Researcher: The target is a DUF6894 domain-containing protein from Phyllobacterium sp. 628, possibly a single domain of it: MPKFRFVFHEETEREEVTDIELRDHEEALAEARRAALETIIDEVLEGNDPTRWVVRVYNDTEQLIGTIFFVDLLSSAPNPPGL

The starting design is a 94-residue minibinder: NESEESSEKIKEGFMERMNKRFDRLRALAASLSKSEFVDQFYDFRDFIERFFKDGESATEIIDEIIDAFENGEITIEEVVEEMKDVMRDALENQ

Predicted starting complex, target first:
């Protein structure tokens, strides 16, 4: 089974989840989306705003297969208040 | 059972990250007064209402969860799991 590496870019910090065996690229991106949503929940409960964070997914040859922007997981970005 | 064992390995890698983050939230809760921590639950409530289409119905459930926590009826671990369930349900309705 292919292996994947997930790199969470959390402002100036990063965290990696490595050696995750998944069926293919689409399953890896789906897992990245799920993990990003769980991260949003945790951070908001801690009083933080993680909407500018991302997770990058790499295959076992270190090729970037996708980037999940946390803000894109939400149903709609708020419009700025009218000026 | 190959399928189940494979699923556990996938979850285990992310579960370590999730457990580490839950422990951090628990440590934060121990460092804050109850009212300060409740304020963060109201921030979560506002986030859900702002970013999810069914946010109004979710906020009613969140209010009940906050009340249960304030009354000592549920633990911090239970609040976190209930709030995660609220967000998961909101995503399924997107």

What does the site look like?

Modeller: It is largely helical, bordered by strands and loops. The target offers acidic residues, including E10, E15, E38, D42, E43 and E46, alongside nonpolar ones such as F6, F8, V17, L37, I41, V44, L45 and L74. The binder meets them mainly with helices 2, 3 and 5. Nothing here is measured in a lab: both the structures and the effects of mutations are computed predictions.

Researcher: Each mutant builds on the best design so far, initially the starting binder. True or false: L25→N, R88→P and L91→F together would boost predicted affinity.

Modeller: False; predicted affinity falls sharply. In the starting binder, L25 rests against target L45, R88 forms a salt bridge with target E38, and L91 touches target L37. The mutant has no reliable placement, so its contacts are unknown. Proline could disrupt helix 5, and asparagine is a poor partner for leucine, but these effects cannot be separated.

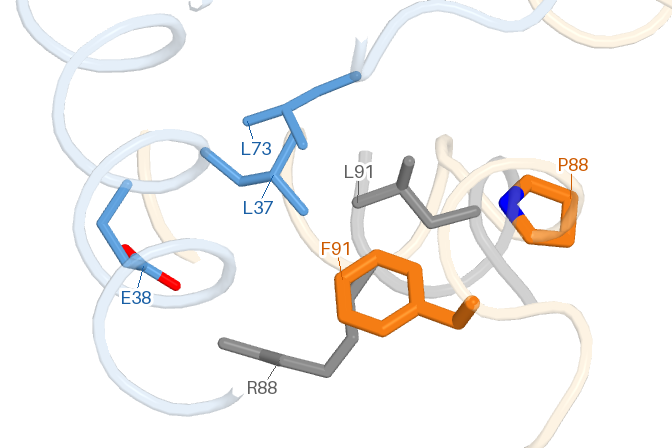
Binder L91→F and R88→P are overlaid on the earlier pose, with old side chains gray, new ones orange, and target L37, E38 and L73 blue. The close-ups each come from a single predicted structure, whose polar contacts are dashed; the description keeps to bonds found in a majority of the models.

Researcher: Which direction does predicted affinity move with I10→F, K11→S, F14→M and L91→I?

Modeller: Upward, and all four are carried forward. In the binder's loop before helix 2, I10 touches target I20 and L22, whereas F10 lies against E31, R34, A35 and E38 on the target's helix. Binder K11 has no steady partner, but S11 touches target I20 and hydrogen bonds to target E31. In helix 2, M14 keeps the contacts with target F6, F8, V17 and A35 and adds E31, while binder I91 stays on target L37. A better anchored loop may explain the gain, though this mutant isolates no single mutation.

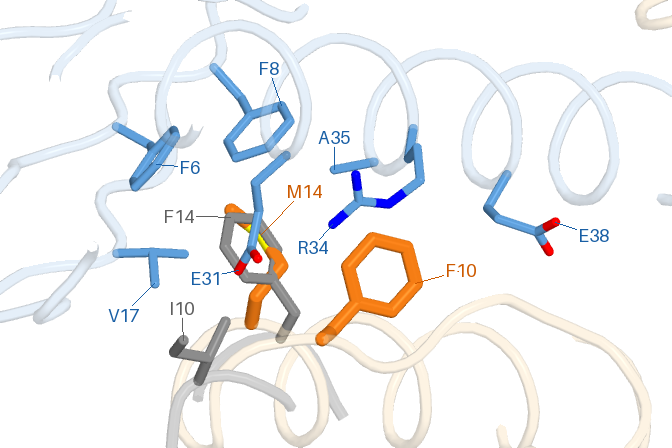
Binder F14→M and I10→F are shown with target F6, F8, V17, E31, R34, A35 and E38.

Researcher: Is the mutant with E8→D and F47→I predicted to bind worse than the best design so far?

Modeller: Yes, it is predicted to be much worse. Binder E8, in a loop, leans on target R34, and F47 in helix 3 covers target I40, V44, T51 and L74. No dependable complex emerges for the mutant. Isoleucine may be too small to span that patch, although shortening binder E8 could also matter.

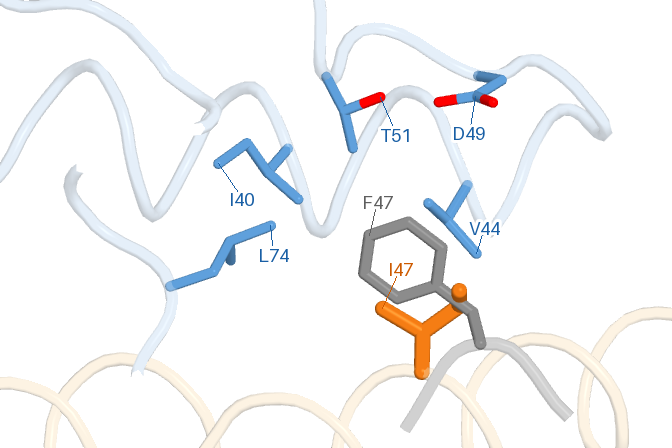
Binder F47→I is shown with target I40, V44, D49, T51 and L74.

Researcher: Could G13→D, R24→K and F47→T cost the binder some of its grip?

Modeller: Yes, the predicted grip loosens greatly, leaving no trustworthy pose. In helix 2, G13 grazes target V17 and I20, and R24 pairs with target E43 and E46. Aspartate would put charge beside nonpolar residues, lysine offers fewer hydrogen bonds than arginine, and threonine removes the binder's F47 ring from the patch around target V44. Any of these could contribute.

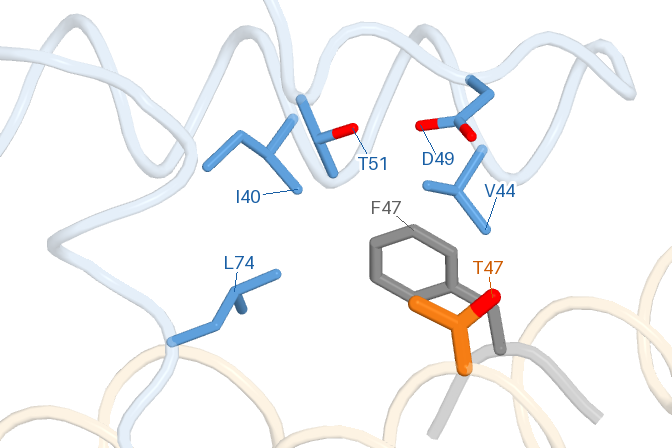
Binder F47→T is shown with target I40, V44, D49, T51 and L74.

Researcher: Are E4→L and M83→A likely to harm binding?

Modeller: No, they are predicted to help, and both are kept. Binder position 4, in helix 1, has no steady target contact before or after. Position 83, in helix 5, touches target L45 with either side chain. Elsewhere, binder M18 gains target A35 and binder M87 loses target I40. These contacts do not clearly explain the improvement.

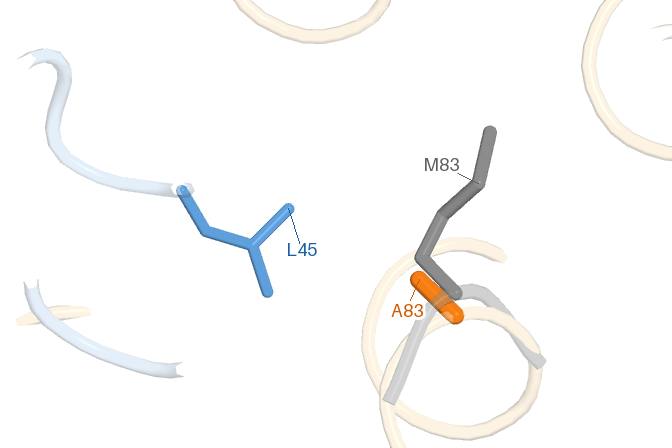
Binder M83→A is shown beside target L45.

Researcher: True or false: F10→H with F51→L would raise predicted affinity.

Modeller: False; predicted affinity goes down. Binder H10 hydrogen bonds to target E31 and still touches R34, but gives up A35 and E38. Its neighbour S11 loses its hydrogen bonds to target E31. In helix 3, L51 keeps the contact with target L74 and adds a backbone hydrogen bond to target S75. The losses cluster near the histidine, suggesting that a smaller, more polar ring seats the loop less well, but F51→L may share the blame.

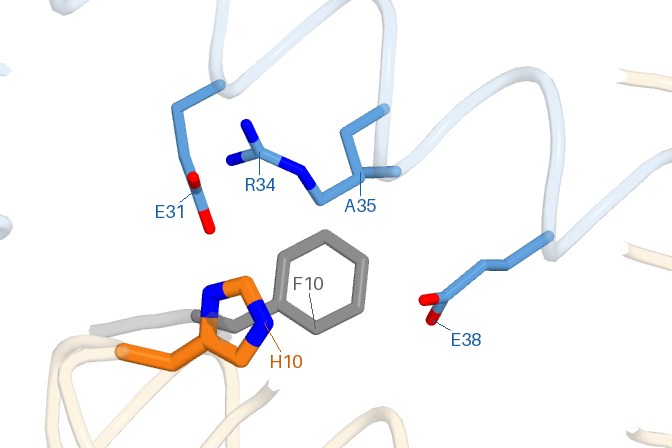
Binder F10→H is shown with target E31, R34, A35 and E38.

Researcher: Which way does modelled affinity move with R21→F?

Modeller: Steeply downward. From helix 2, R21 forms salt bridges with target E10, E15 and E43 and touches T39. The mutant cannot be placed with confidence. Phenylalanine brings neither positive charge nor a side-chain hydrogen bond donor, so it probably leaves this acidic cluster poorly satisfied.

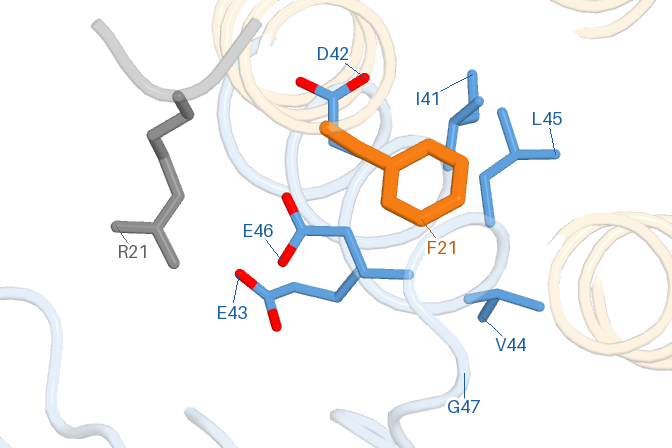
Binder R21→F is overlaid on the earlier pose, with target residues I41 through G47.

Researcher: Is the F52→L mutant expected to bind worse than the best design so far?

Modeller: No, it is predicted to bind better, so L52 stays. This binder residue, in the loop after helix 3, touches target L74 either way, and binder R88 gains a contact with target L37. Leucine may fit more comfortably than the ring, though the contacts leave the reason open.

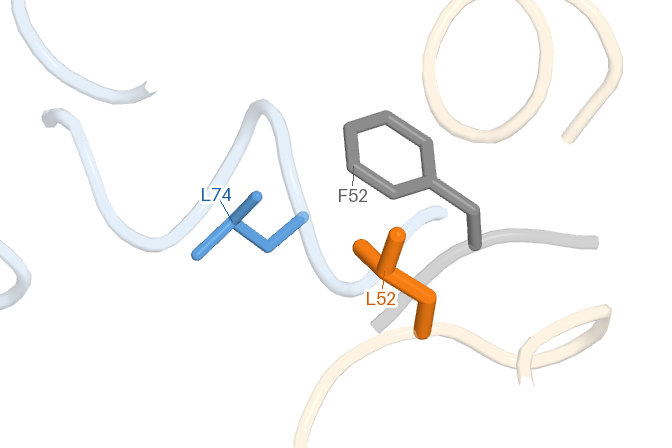
Binder F52→L is shown beside target L74.

Researcher: Could M14→F weaken the binder's hold?

Modeller: Yes, the predicted hold weakens greatly. Both side chains touch target F6, F8, V17, E31 and A35, so the visible losses lie elsewhere. Binder M18 leaves target A35, binder L25 loses its backbone hydrogen bond to target E46, and binder R88 leaves target L37. Flexible methionine may settle between the target's strands and helix, where a rigid ring shifts the rest of the binder.

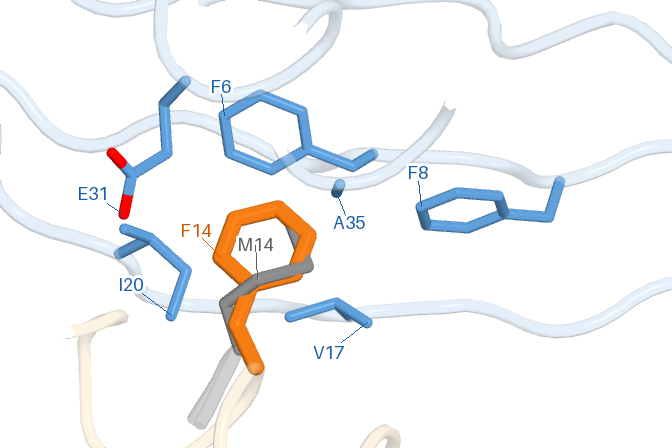
Binder M14→F is shown with target F6, F8, V17, I20, E31 and A35.

Researcher: Are S11→Y, F22→K and A83→L likely to be harmful?

Modeller: Yes, they are predicted to harm binding. At binder position 11, tyrosine trades serine's hydrogen bonds to target E31 for contact with R34, while binder F10 moves off target R34 and E38 and gains F6. In helix 2, K22 loses the faint contact that F22 has with target D42. Binder L83 meets target L45 more fully than alanine does. A displaced loop is a plausible cause, but the other mutations may contribute.

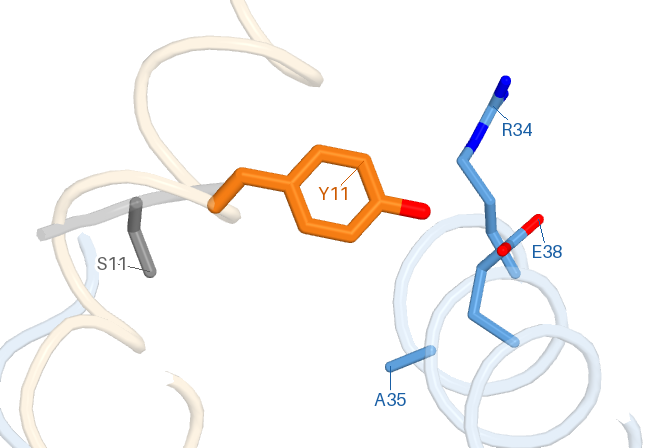
Binder S11→Y is shown with target R34, A35 and E38, the earlier binder overlaid on the mutant's pose.

Researcher: True or false: M18→L would boost predicted affinity.

Modeller: True, predicted affinity goes up, and L18 is carried forward. In helix 2, M18 rests on target A35 and E38, whereas leucine only brushes A35, E38, T39 and D42. Binder L4 now reaches target E38, and binder K84 loses a salt bridge to it. The shorter side chain might let its neighbours settle, but the contacts offer no clear explanation.

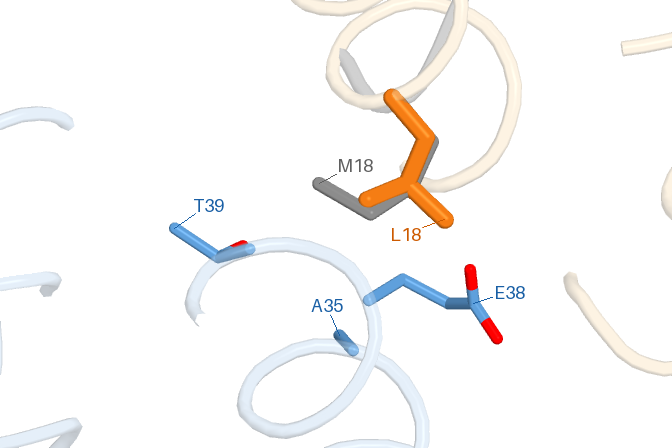
Binder M18→L is shown with target A35, E38 and T39.

Researcher: On this updated binder, where does R21→F take predicted affinity?

Modeller: Far downward again, with no credible bound arrangement. Binder R21 still pairs with target E10, E15 and E43 in the best design so far. The same result on both backgrounds strengthens the inference that these salt bridges are central.

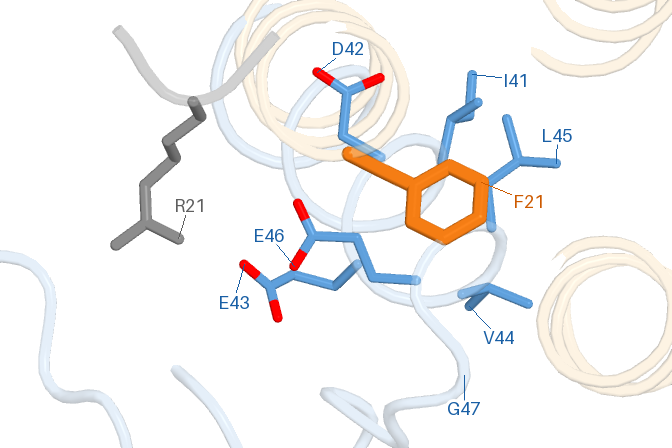
Binder R21→F is superimposed on the preceding best design's pose, with target residues I41 through G47.

Researcher: Is the mutant with R17→S and F22→R a worse binder in the predictions?

Modeller: Yes, it is worse. From helix 2, R17 lies across target F8, E15 and V17, forms salt bridges with E10 and E15, and hydrogen bonds to T39. Serine merely grazes target V17. Binder R22 gains salt bridges with target E38 and D42, where F22 hardly touches, but binder R21 loses its bridge to target E15. The added charge pairs apparently cannot replace an arginine that supplies both packing and charge.

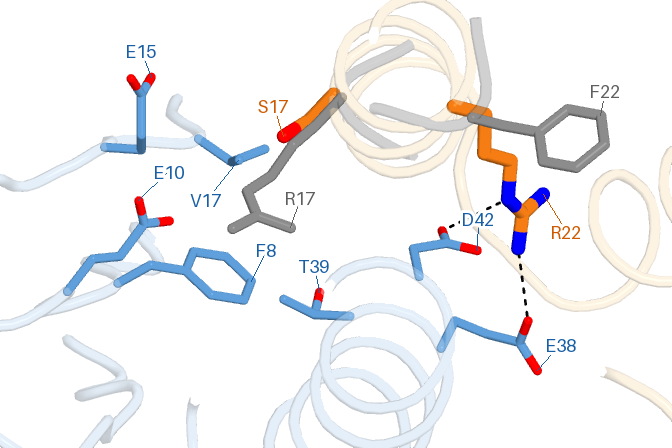
Binder R17→S and F22→R are shown with target F8, E10, E15, V17, E38, T39 and D42.

Researcher: Could F10→L and F44→Y cost the binder some grip?

Modeller: Yes, the modelled grip loosens a great deal. Binder L10 keeps target E31, R34 and A35 but misses E38. Binder L4 also loses target E38, and binder K9 loses its backbone hydrogen bond to target R34. In helix 3, Y44 touches target V44 and L45 just as F44 does. Leucine may cover too little of the target's helix, or tyrosine's hydroxyl may sit badly in nonpolar surroundings.

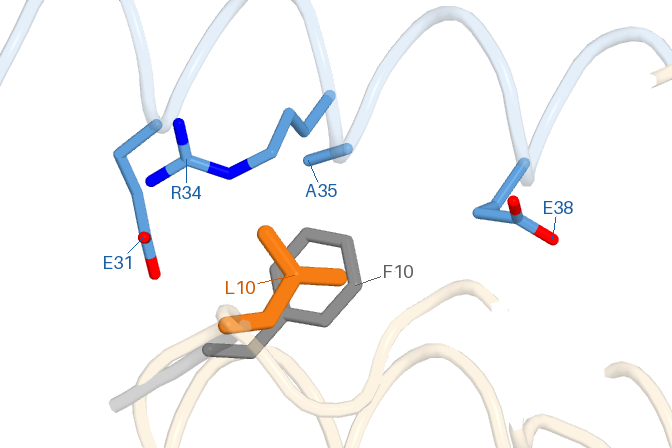
Binder F10→L is shown with target E31, R34, A35 and E38.

Researcher: Are K20→R, R26→M and F51→N likely to hurt binding?

Modeller: No, they are predicted to be beneficial, and all three are kept. In helix 2, R20 makes a salt bridge with target E15, where K20 has no steady partner, and position 26 has no steady target contact either way. Binder N51 retains a backbone hydrogen bond to target S76 and adds contact with L74. Another arginine plausibly suits the acidic patch, but its contribution is not isolated.

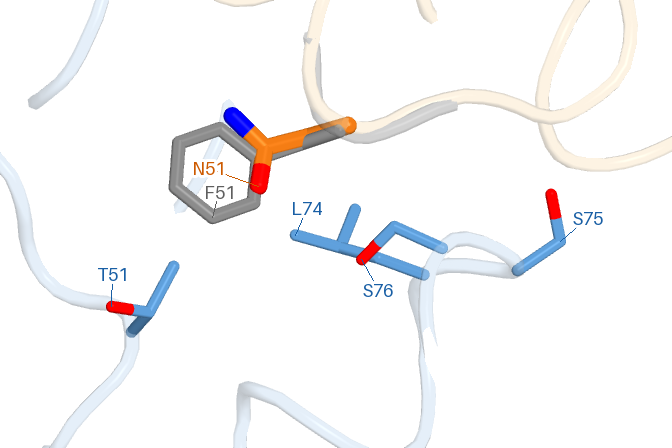
Binder F51→N is shown with target T51, L74, S75 and S76.

Researcher: True or false: R88→M would increase predicted affinity.

Modeller: False; predicted affinity drops. In helix 5, R88 pairs with target E38 and lies against I41. Methionine keeps target I41 and adds L37, but cannot form the salt bridge. Binder K84 picks up target E38, apparently without making up the difference. This suggests that position 88 benefits from charge as well as a long side chain.

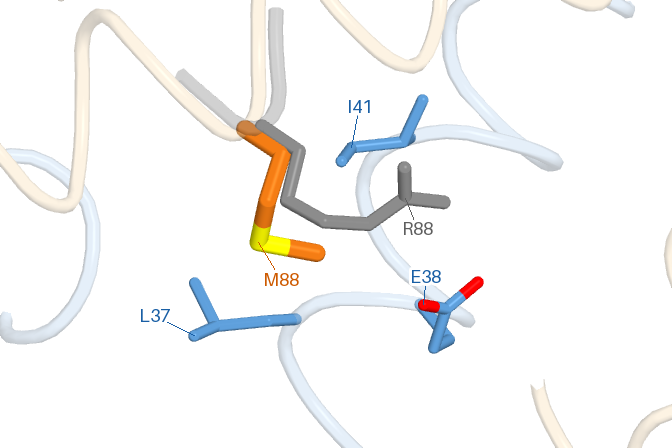
Binder R88→M is shown with target L37, E38 and I41.

Researcher: Which direction does computed affinity move with S11→Y alone?

Modeller: Sharply downward. Binder S11 touches target I20 and hydrogen bonds to E31 through both side chain and backbone. Tyrosine keeps the backbone bond, touches target L22 and E31, and hydrogen bonds to E27. However, the side-chain bond to target E31 disappears, as does binder F10's contact with that residue. Small serine probably holds the loop in a way that bulky tyrosine cannot.

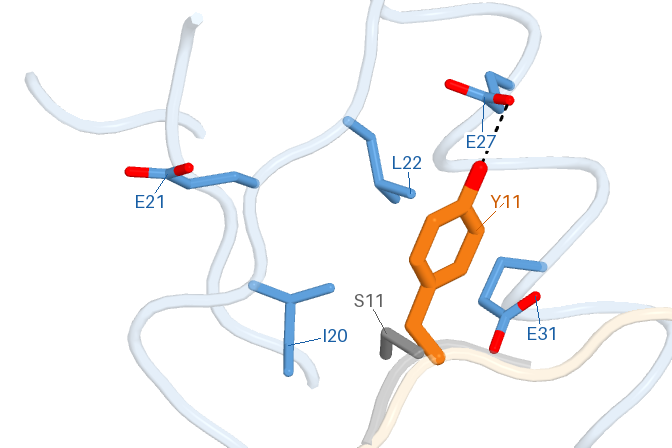
Binder S11→Y is shown with target I20, E21, L22, E27 and E31.

Researcher: Is the mutant with L18→M, F41→Y, A83→G and I91→M predicted to bind worse than the best design so far?

Modeller: Yes, it is predicted to be far worse, and its placement is uncertain. Before mutation, binder L18 brushes the target's helix, F41 in helix 3 rests on target L45, A83 grazes that same leucine, and I91 touches target L37 and L74. Restoring binder M18 reverses an earlier gain, tyrosine adds polarity at a nonpolar contact, and glycine may destabilize helix 5. The effect of I91→M cannot be separated from these.

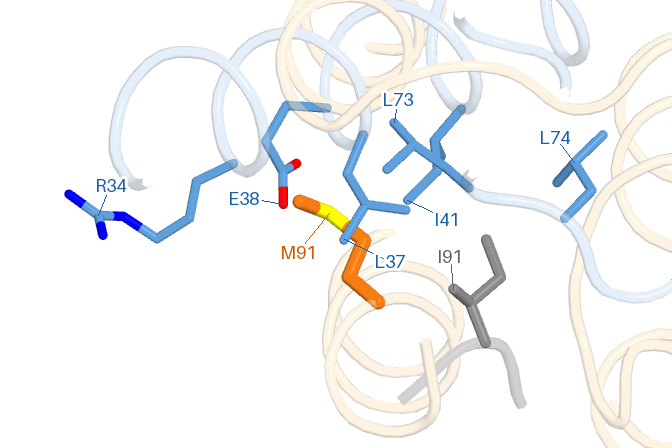
Binder I91→M is overlaid on the earlier pose, with target R34, L37, E38, I41, L73 and L74.

Researcher: Could R88→F loosen the binder's grip?

Modeller: Yes, the predicted grip loosens severely, and no convincing complex remains. Phenylalanine cannot reproduce arginine's salt bridge with target E38. Methionine also lacks that charge and costs less, so the rigid ring may additionally fit poorly beside target I41.

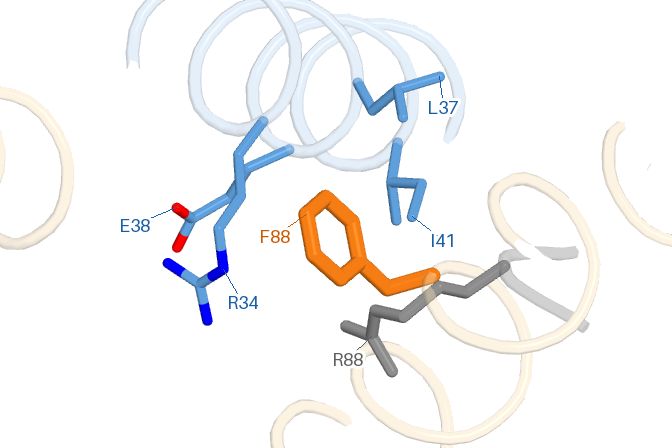
Binder R88→F is overlaid on the earlier pose, with target R34, L37, E38 and I41.

Researcher: Which design comes out best overall?

Modeller: The one carrying E4→L, I10→F, K11→S, F14→M, M18→L, K20→R, R26→M, F51→N, F52→L, M83→A and L91→I. It is predicted to bind far better than the starting design, and its interface is modelled with confidence.

Its sequence is: NESLESSEKFSEGMMERLNRRFDRLMALAASLSKSEFVDQFYDFRDFIERNLKDGESATEIIDEIIDAFENGEITIEEVVEEAKDVMRDAIENQ

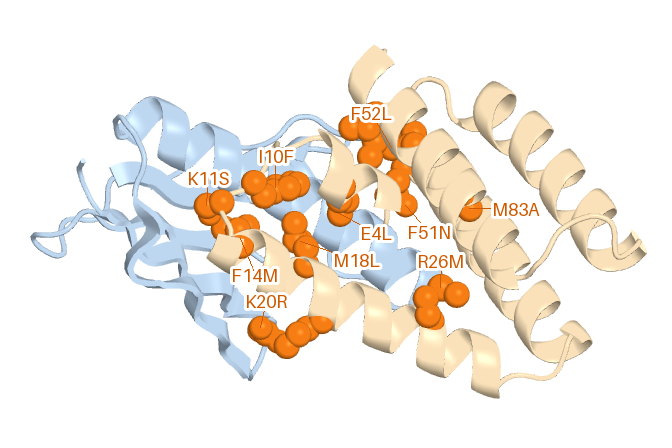
The whole final complex is shown with the target pale blue, the binder pale orange, and side chains that differ from the start as orange spheres.

Researcher: What does this target want from a binder?

Modeller: The predictions favor arginines facing its acidic residues. Binder R17, R20, R21 and R24 collectively meet target E10, E15, E43 and E46, while binder R88 meets target E38. The evidence is clearest for R21 and R88, which are mutated singly.

They also favor a closely fitted stretch leading into helix 2, with small, hydrogen-bonding S11 beside target E31 and flexible M14 against target F6, F8 and V17. Binder F10 appears to suit the target's helix, though it only changes alongside other residues. Leucine is preferred to methionine at binder position 18 and to phenylalanine at 52. Nonpolar binder residues L25, F41, F44, F47 and I91 cover target L37, V44, L45 and L74, although their individual contributions are unresolved.

The predictions argue against phenylalanine at binder positions 14, 21 and 88, tyrosine at 11, and losing the charge at 88. More tentatively, they disfavor shrinking binder R17 or F47, adding polar groups against target L45, and putting proline or glycine in helix 5.